An aspartate on a helix of the DUF3363 domain-containing protein from Alphaproteobacteria lies at the centre of the site examined here, with a glutamate one turn along and a loop just beyond. The binder is an antibody Fv, with its heavy chain (HC) and light chain (LC) each numbered sequentially. All structures and binding effects are computed, not measured, and may be mistaken.

Target sequence: MLKKLERQEVSKVADKLSEKLGKQYIPTATGDSINGTYTKPIELASGRYAIIEQSKEFNLVPWRSVLERSRNQLVTGKVGGSGISWQIGKRRGIGR

Starting design: VH: QVQLQESGPGLVKPSQTLSLTCSFSGFSLTTSYLIVGWIRQPSGKGLEWLAYISSEGETYYNPSLKSRLTISKDTSKNQVSLKITSVTAADTAVYFCARLKFLRPEYWGQGTLVTVSS VL: DIQMTQSTSSLSASVGDRVTITCRASQRIKNYLAWYQQKPGKAVKLLIYYAYAGQSGVPSRFSGSGSGTDYTLTISSLQQEDFATYFCQQVLITPTTFGQGTKLEIK

The predicted pose of the binder on its target:
């Protein structure tokens, strides 16, 4: 029940955000790699999310405090079953 | 307020070129995520997308129609046009134009029937 | 190309019934799935996008669910005006493709 309501809220917010950014929303799934710029957090009823932007696309992912040191910087994450593993704190390249 | 209207010939003879025009209002095809495109539905059958054109003029065609399609736009007139060459009875359908957000049609016209008959 | 299959072409139900319509993709589509309502002589209406989100103005009795390759449109309490054909579309990659449609007939 809560996961279904969260997916609905995220999808609606992502759709409105896609108009504001001019970028396509990319849902994430286990096994995906996320590479982009962490631009800002956004507050939803279901929790705080991070906006990760690429040149033509963006992700909305659960926010983590570890991301804040990389505001407006490139971040890299791997989506696992229990969350996203972020690689932060070292010089980062544009990854795949 | 977002409105799209198809216009077409109604009847086209086999081997001729079918020309369709979509006139739209309530938006301008200048916003990067907006796309206008064409979808058709043969009688009693499913929907098939045909072609899309973006604000920057990028075109996308359904490969199953083997380059018989040409989509173009006239931004100053808020119009998008589709041509289908060498038509056959298989091209008989209701033709819709639609405004897409990225690849998702959000607003559709009411459709125009085109019949290909001798 | 990604094929979309709606295995049920026609479905009969009564007003007040809970109705489900299914759609299967030939490969994973990452919730890039939309549902549409088509009535004769009228513009097609977007109901659900990103598999779950209701379009503005769509009654809350319409909901979407599913993931991966299997997706469902549910009407929780069927109304007289819901007599229509419903189809899904994958919007992940071009060529975008539609299901064949499910005609909902009200008894």
């Amino acid at each position: 029940m809560l996961k279904k309501l969260e997916r609905q809220e995220v999808s609606k917010v992502a759709d409105k955000l896609s108009e504001k950014l001019g970028k396509q929303y990319i849902p994430t799934a286990t096994g995906d790699s996320i590479n982009g710029t962490y631009t800002k957090p956004i507050e939803l009823a279901s929790g705080r999310y991070a906006i990760i932007e690429q040149s033509k696309e963006f992700n909305l992912v659960p926010w983590r405090s570890v991301l804040e040191r990389s505001r407006n910087q490139l971040v890299t994450g791997k989506v696992g079953g229990s969350g996203i593993s972020w690689q932060i704190g070292k010089r980062r390249g544009i990854g795949r | 307020q977002v409105q799209l209207q198809e216009s077409g010939p109604g009847l086209v003879k086999p081997s001729q070129t079918l020309s369709l025009t979509c006139s739209f209002s309530g938006f301008s095809l200048t916003t990067s995520y907006l796309i206008v495109g064409w979808i058709r539905q043969p009688s009693g059958k499913g929907l098939e997308w045909l072609a899309y054109i973006s604000s920057e003029g990028e075109t996308y065609y359904n490969p199953s129609l083997k380059s018989r399609l040409t989509i173009s736009k006239d931004t100053s007139k808020n119009q998008v046009s589709l041509k289908i060459t060498s038509v056959t009875a298989a091209d008989t359908a209701v033709y819709f134009c639609a405004r897409l957000k990225f690849l998702r049609p959000e607003y559709w016209g009411q459709g125009t029937l085109v019949t290909v008959s001798s | 190309d990604i094929q979309m299959t709606q295995s049920t072409s026609s479905l009969s139900a009564s007003v007040g019934d809970r109705v489900t319509i299914t759609c299967r993709a030939s490969q994973r589509i990452k919730n890039y799935l939309a549902w549409y309502q088509q009535k004769p002589g009228k513009a097609v209406k977007l109901l659900i996008y990103y598999a779950y989100a209701g379009q503005s103005g769509v009654p809350s009795r319409f909901s979407g669910s599913g993931s991966g390759t299997d997706y469902t449109l549910t009407i929780s309490s069927l109304q007289q005006e819901d007599f229509a054909t419903y189809f899904c579309q994958q919007v992940l990659i071009t060529p975008t493709t539609f299901g064949q449609g499910t005609k909902l007939e009200i008894k």

Binder residues carry an HC or LC label throughout. In the starting model, the central aspartate, target Asp15, forms salt bridges with HC Lys101 and HC Arg104 and lies against LC Tyr49 and LC Tyr50. HC Tyr33 meets target Glu19, while HC Phe102 and LC Tyr32 cover the loop. Each mutant is built on the best design so far, the incumbent, and compared with it.

The HC phenylalanine 102 to methionine mutant is predicted to underperform the incumbent by a wide margin. In CDR-H3, the phenylalanine rests against target Ser18, Gly22, Lys23 and Gln24, where the helix gives way to the loop. With methionine, no reliable bound arrangement emerges. Both side chains are hydrophobic, so the difference may lie in the broad, rigid face of the ring.

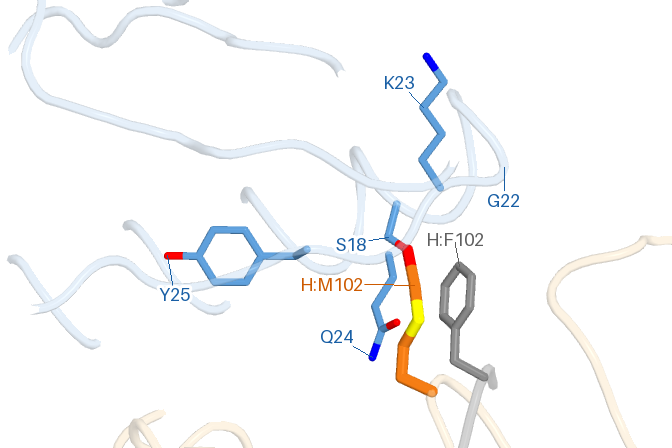
HC phenylalanine 102 (gray) to methionine (orange) is shown with target Ser18, Gly22, Lys23, Gln24 and Tyr25 (blue). In every panel, a dashed line is a polar contact in that particular model; the description keeps to bonds found in a majority of the models.

Changing LC tyrosine 49 to glutamate renders the binder far less potent in predicted binding. This framework tyrosine lies against target Asp15, and the mutant cannot be placed on the target with confidence. A likely reason is that glutamate both removes an aromatic surface and brings a negative charge up to the aspartate.

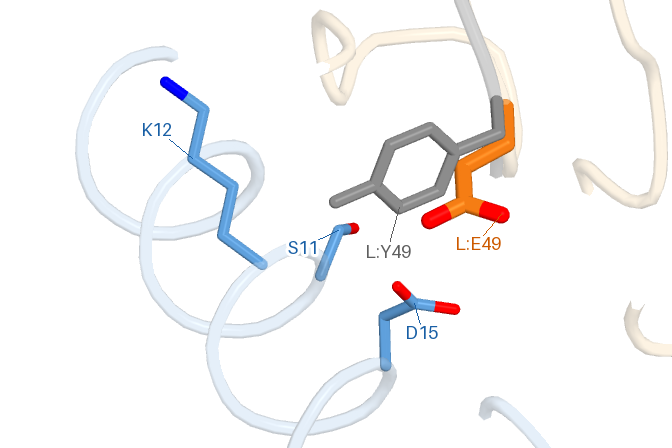
LC tyrosine 49 to glutamate is overlaid on the earlier design's pose, beside target Ser11, Lys12 and Asp15.

HC lysine 101 to arginine greatly weakens modelled binding. The CDR-H3 lysine forms salt bridges with target Asp15 and Glu19, whereas the arginine mutant has no dependable binding mode. Positive charge is preserved, which suggests that the compact amine suits the space between these acids better than the larger guanidinium group.

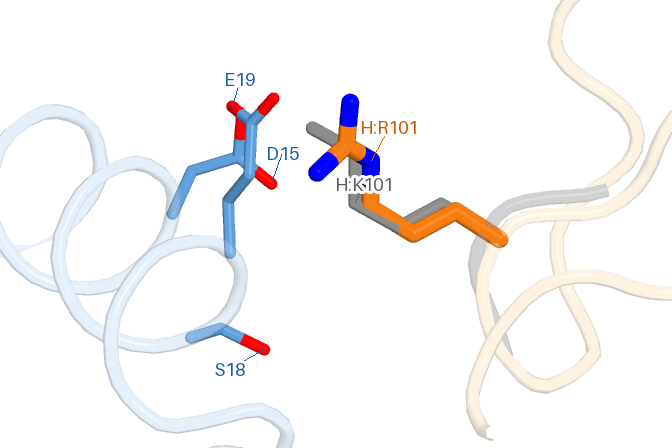
HC lysine 101 to arginine is shown with target Asp15, Ser18 and Glu19.

LC asparagine 31 to glycine probably improves binding, according to the prediction, and this mutant becomes the incumbent. Neither residue makes a persistent contact with the target, so the contacts do not explain the gain. Glycine permits a wider range of backbone angles and might help CDR-L1 position the adjacent LC Tyr32.

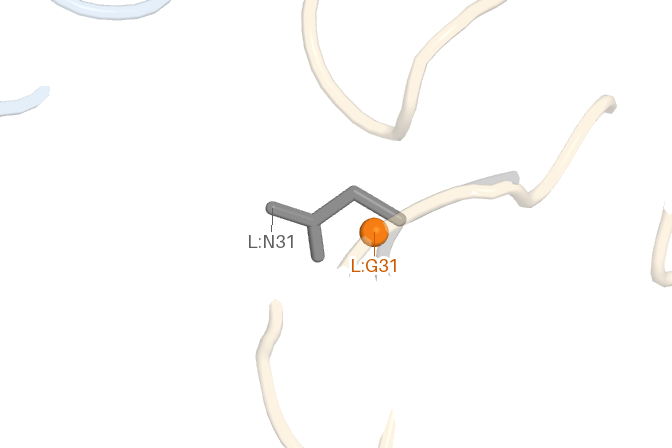
LC asparagine 31 to glycine is shown, with no target residue close enough to draw.

Evaluating HC tyrosine 33 to arginine suggests much poorer predicted binding. The CDR-H1 tyrosine leans on target Glu19, and after the replacement the geometry of the complex is uncertain. Although arginine could in principle pair with glutamate, an aromatic ring alongside that side chain appears to suit this position better.

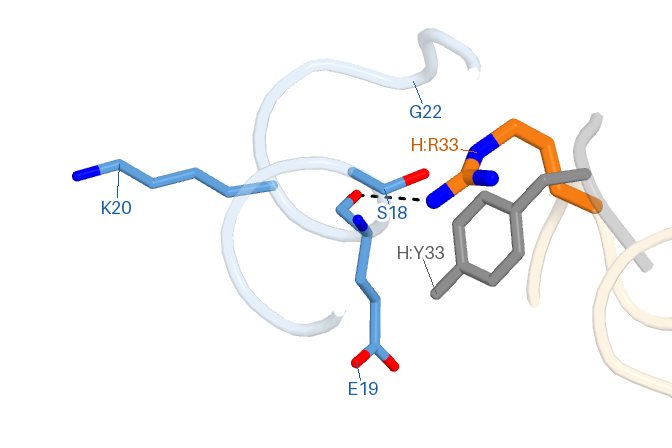
HC tyrosine 33 to arginine appears with target Ser18, Glu19, Lys20 and Gly22.

The HC glutamate 106 to leucine mutant shows sharply reduced computed binding. This CDR-H3 glutamate sits near target Asp15, a nominally repulsive pairing, yet the leucine mutant yields no trustworthy model of the complex. The target contacts do not account for this. The glutamate may help organise a loop that also carries the positive HC Lys101 and HC Arg104.

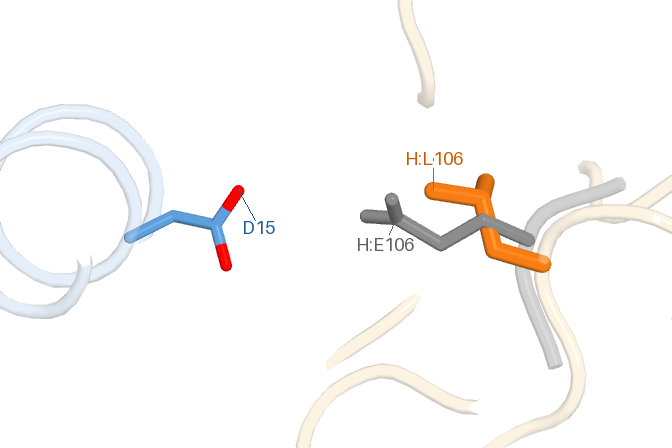
HC glutamate 106 to leucine is shown near target Asp15.

Predicted binding of the LC lysine 30 to leucine mutant falls short of the incumbent's. The lysine, in CDR-L1, forms a salt bridge with target Asp32 in the incumbent, while leucine only grazes target Pro27. Such a marginal hydrophobic contact seems insufficient to repay the loss of a charge pair at the edge of the site.

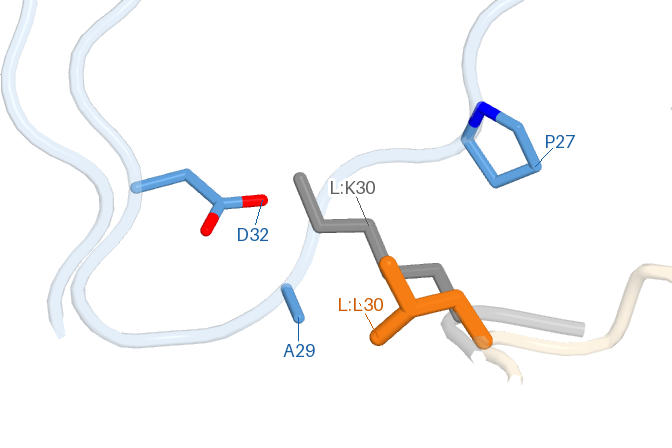
LC lysine 30 to leucine appears with target Pro27, Ala29 and Asp32.

HC lysine 101 to arginine, now in the presence of LC Gly31, is predicted to render the binder much less potent. The lysine lies against target Asp15 and Glu19 and pairs with both charges. Arginine retains the Asp15 salt bridge and adds a hydrogen bond to that residue's backbone, but lets go of Glu19. HC Phe102 also loses contact with target Ser18. The larger group thus appears to favour one acid at the expense of the other while disturbing its neighbour.

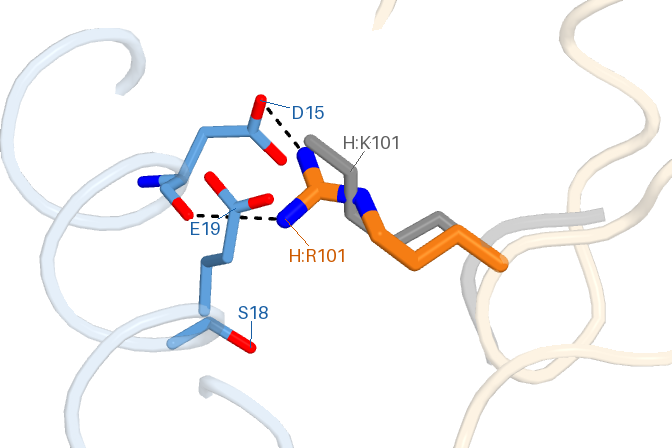
HC lysine 101 to arginine is drawn beside target Asp15, Ser18 and Glu19.

HC lysine 101 to valine severely weakens predicted binding. Short, branched and uncharged, valine cannot reproduce the salt bridges to target Asp15 and Glu19, and the mutant finds no well-defined position on the target. Together with the arginine results, this implies a need for lysine's particular combination of charge, reach and shape.

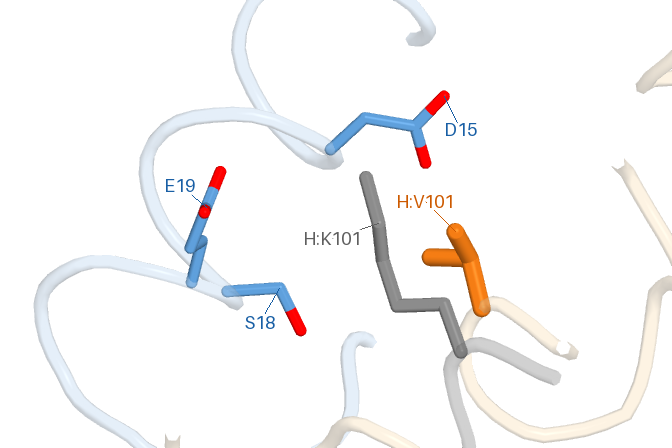
HC lysine 101 to valine is shown with target Asp15, Ser18 and Glu19.

HC arginine 104 to histidine probably impairs binding, and the computed loss is large. The CDR-H3 arginine forms a salt bridge with target Asp15, while the histidine mutant's placement is unresolved. Histidine is shorter and mostly uncharged at neutral pH, making it an unlikely substitute in that pairing.

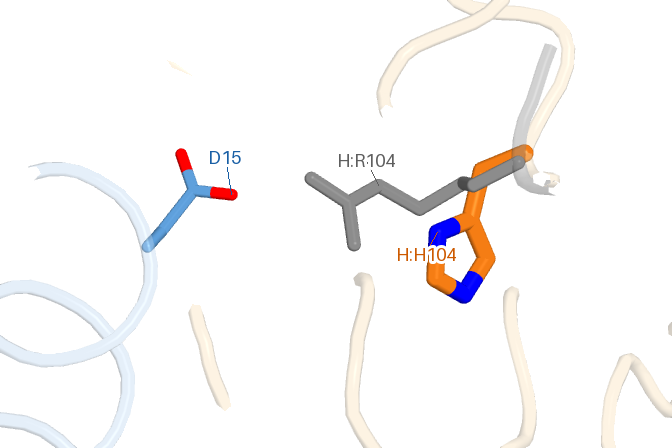
HC arginine 104 to histidine is superimposed on the earlier design's pose, next to target Asp15.

Modelling HC tyrosine 60 to lysine suggests better binding, and the replacement is carried forward. This CDR-H2 position has no stable contact with the target before or after. Elsewhere, HC Lys101 loses its close packing against target Asp15, though not the salt bridge, and LC Tyr32 loses contact with target Ile26. These changes offer no evident explanation for the improvement.

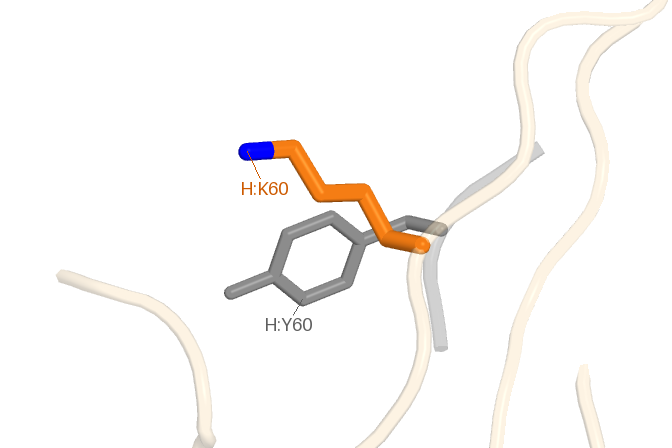
HC tyrosine 60 to lysine is shown, with no target residue near enough to include.

The HC tyrosine 33 to histidine mutant shows greatly reduced binding in the prediction. Histidine rests against target Glu19 just as tyrosine does, so a change of partner is not the cause. Its smaller, more polar ring may cover the glutamate less effectively.

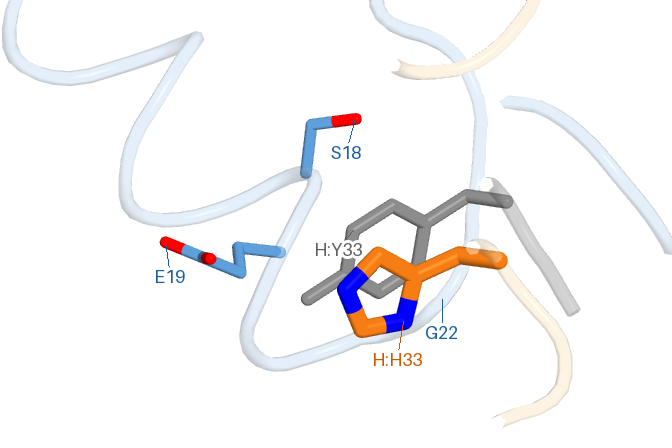
HC tyrosine 33 to histidine appears with target Ser18, Glu19 and Gly22.

The LC tyrosine 50 to leucine mutant underperforms the incumbent in computed binding. From CDR-L2, the tyrosine spans target Ser11 and Asp15 on the helix and Tyr25 on the loop. Leucine keeps Ser11 and Tyr25 but no longer touches Asp15, suggesting that the longer aromatic side chain is valuable for reaching the central aspartate.

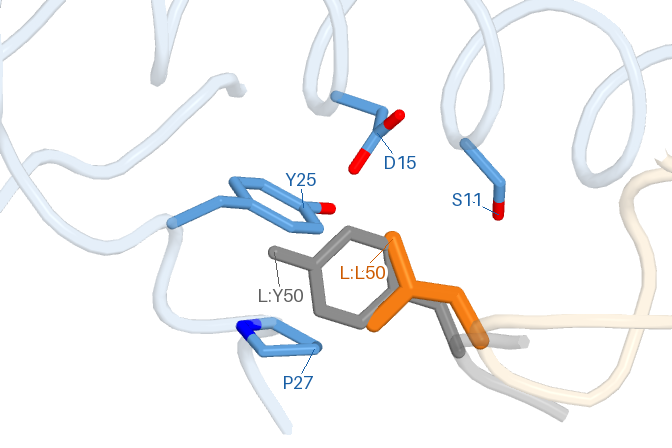
LC tyrosine 50 to leucine is shown with target Ser11, Asp15, Tyr25 and Pro27.

HC arginine 104 to glycine is expected to render the binder far less potent. The side chain that pairs with target Asp15 is removed entirely, and no convincing complex results. Glycine may also loosen CDR-H3, but loss of the salt bridge is the simplest explanation that covers histidine as well.

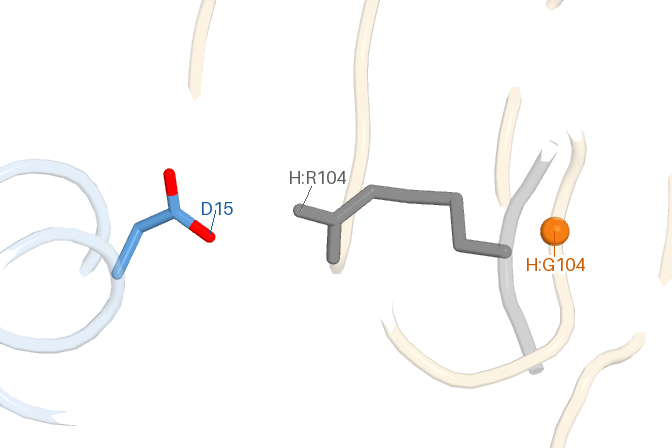
HC arginine 104 to glycine is laid over the earlier design's pose, beside target Asp15.

HC tyrosine 33 to arginine, made on the incumbent carrying HC Lys60, strongly weakens predicted binding. Arginine gives up the contact with target Glu19 and instead lies against Gly22, hydrogen bonding to its backbone. HC Lys101 gains a hydrogen bond to the backbone of target Asp15, while LC Ser63 loses one to target Lys4. The new polar contacts apparently do not compensate for what is lost.

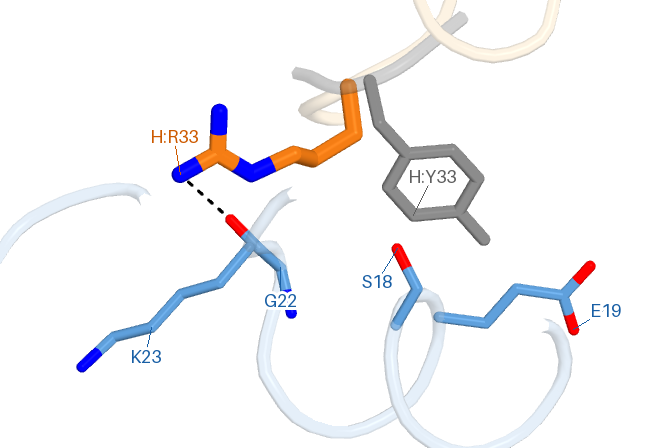
HC tyrosine 33 to arginine is drawn with target Ser18, Glu19, Gly22 and Lys23.

HC isoleucine 35 to alanine probably improves binding, as modelled, and the mutant takes over as the incumbent. Neither side chain at this CDR-H1 position engages the target consistently, leaving the gain unexplained by contacts. A smaller residue might allow the nearby binding loops to settle more favourably.

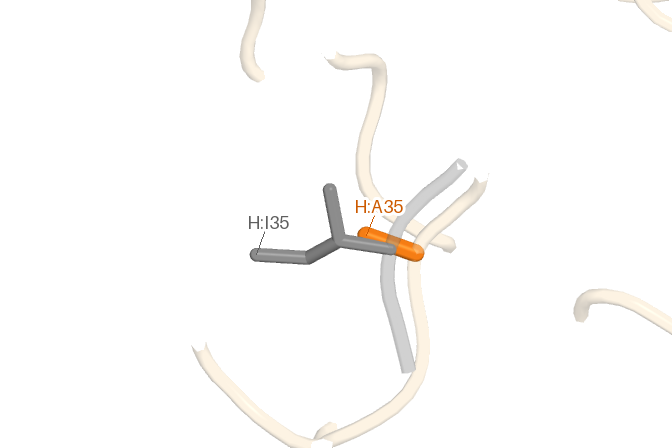
HC isoleucine 35 to alanine is shown, with no target residue within drawing range.

Assessing HC tyrosine 33 to arginine alongside HC Ala35 suggests poorer predicted binding. Arginine again trades target Glu19 for packing and a backbone hydrogen bond at Gly22, and HC Lys101 again gains a hydrogen bond to the backbone of target Asp15. The penalty is clear, though milder than on the earlier backgrounds, and is consistent with a preference for tyrosine against Glu19.

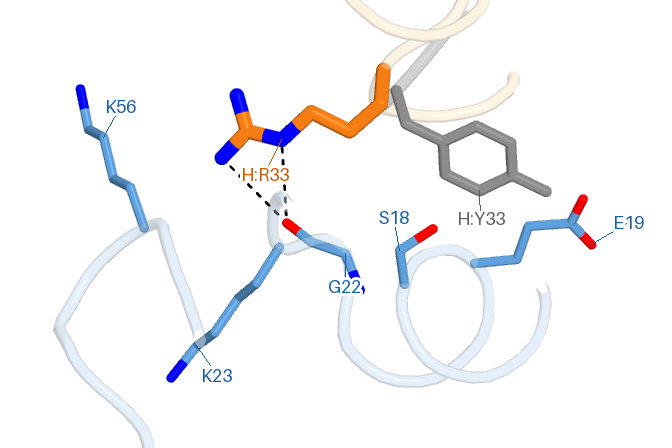
HC tyrosine 33 to arginine appears with target Ser18, Glu19, Gly22, Lys23 and Lys56.

The best design in the series combines LC asparagine 31 to glycine, HC tyrosine 60 to lysine and HC isoleucine 35 to alanine. It ranks far above the starting design in predicted binding, and its interface is modelled with confidence.

Final design: VH: QVQLQESGPGLVKPSQTLSLTCSFSGFSLTTSYLAVGWIRQPSGKGLEWLAYISSEGETKYNPSLKSRLTISKDTSKNQVSLKITSVTAADTAVYFCARLKFLRPEYWGQGTLVTVSS VL: DIQMTQSTSSLSASVGDRVTITCRASQRIKGYLAWYQQKPGKAVKLLIYYAYAGQSGVPSRFSGSGSGTDYTLTISSLQQEDFATYFCQQVLITPTTFGQGTKLEIK

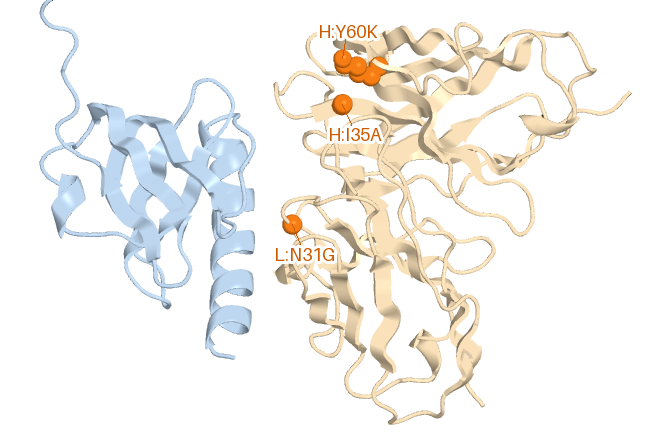
The whole final complex is shown with the target in pale blue, the binder in pale orange and the side chains that differ from the start as orange spheres.

For this target, the predictions favour a binder that meets the acidic patch on the helix with positive charges and surrounds them with aromatic rings. They call for lysine at HC 101 to bridge target Asp15 and Glu19, and arginine at HC 104 to pair with Asp15. Around these, the preferred residues are HC Tyr33 against Glu19, HC Phe102 at the junction of helix and loop, and LC Tyr49 and LC Tyr50 beside Asp15. LC Tyr32 contacts target Gln24, Pro27 and the Tyr25 backbone, while LC Tyr52 and LC Ala53 cover the earlier turns of the helix, although no mutant tests these positions.

The predictions disfavour replacing the tested rings with smaller, flexible or charged side chains, and treating arginine as interchangeable with lysine at HC 101. They also argue against leucine in place of LC Lys30 or HC Glu106, even though the latter sits near a like charge. What they favour is keeping the charged and aromatic contact residues intact, supported by glycine at LC 31, alanine at HC 35 and lysine at HC 60, none of which steadily touches the target.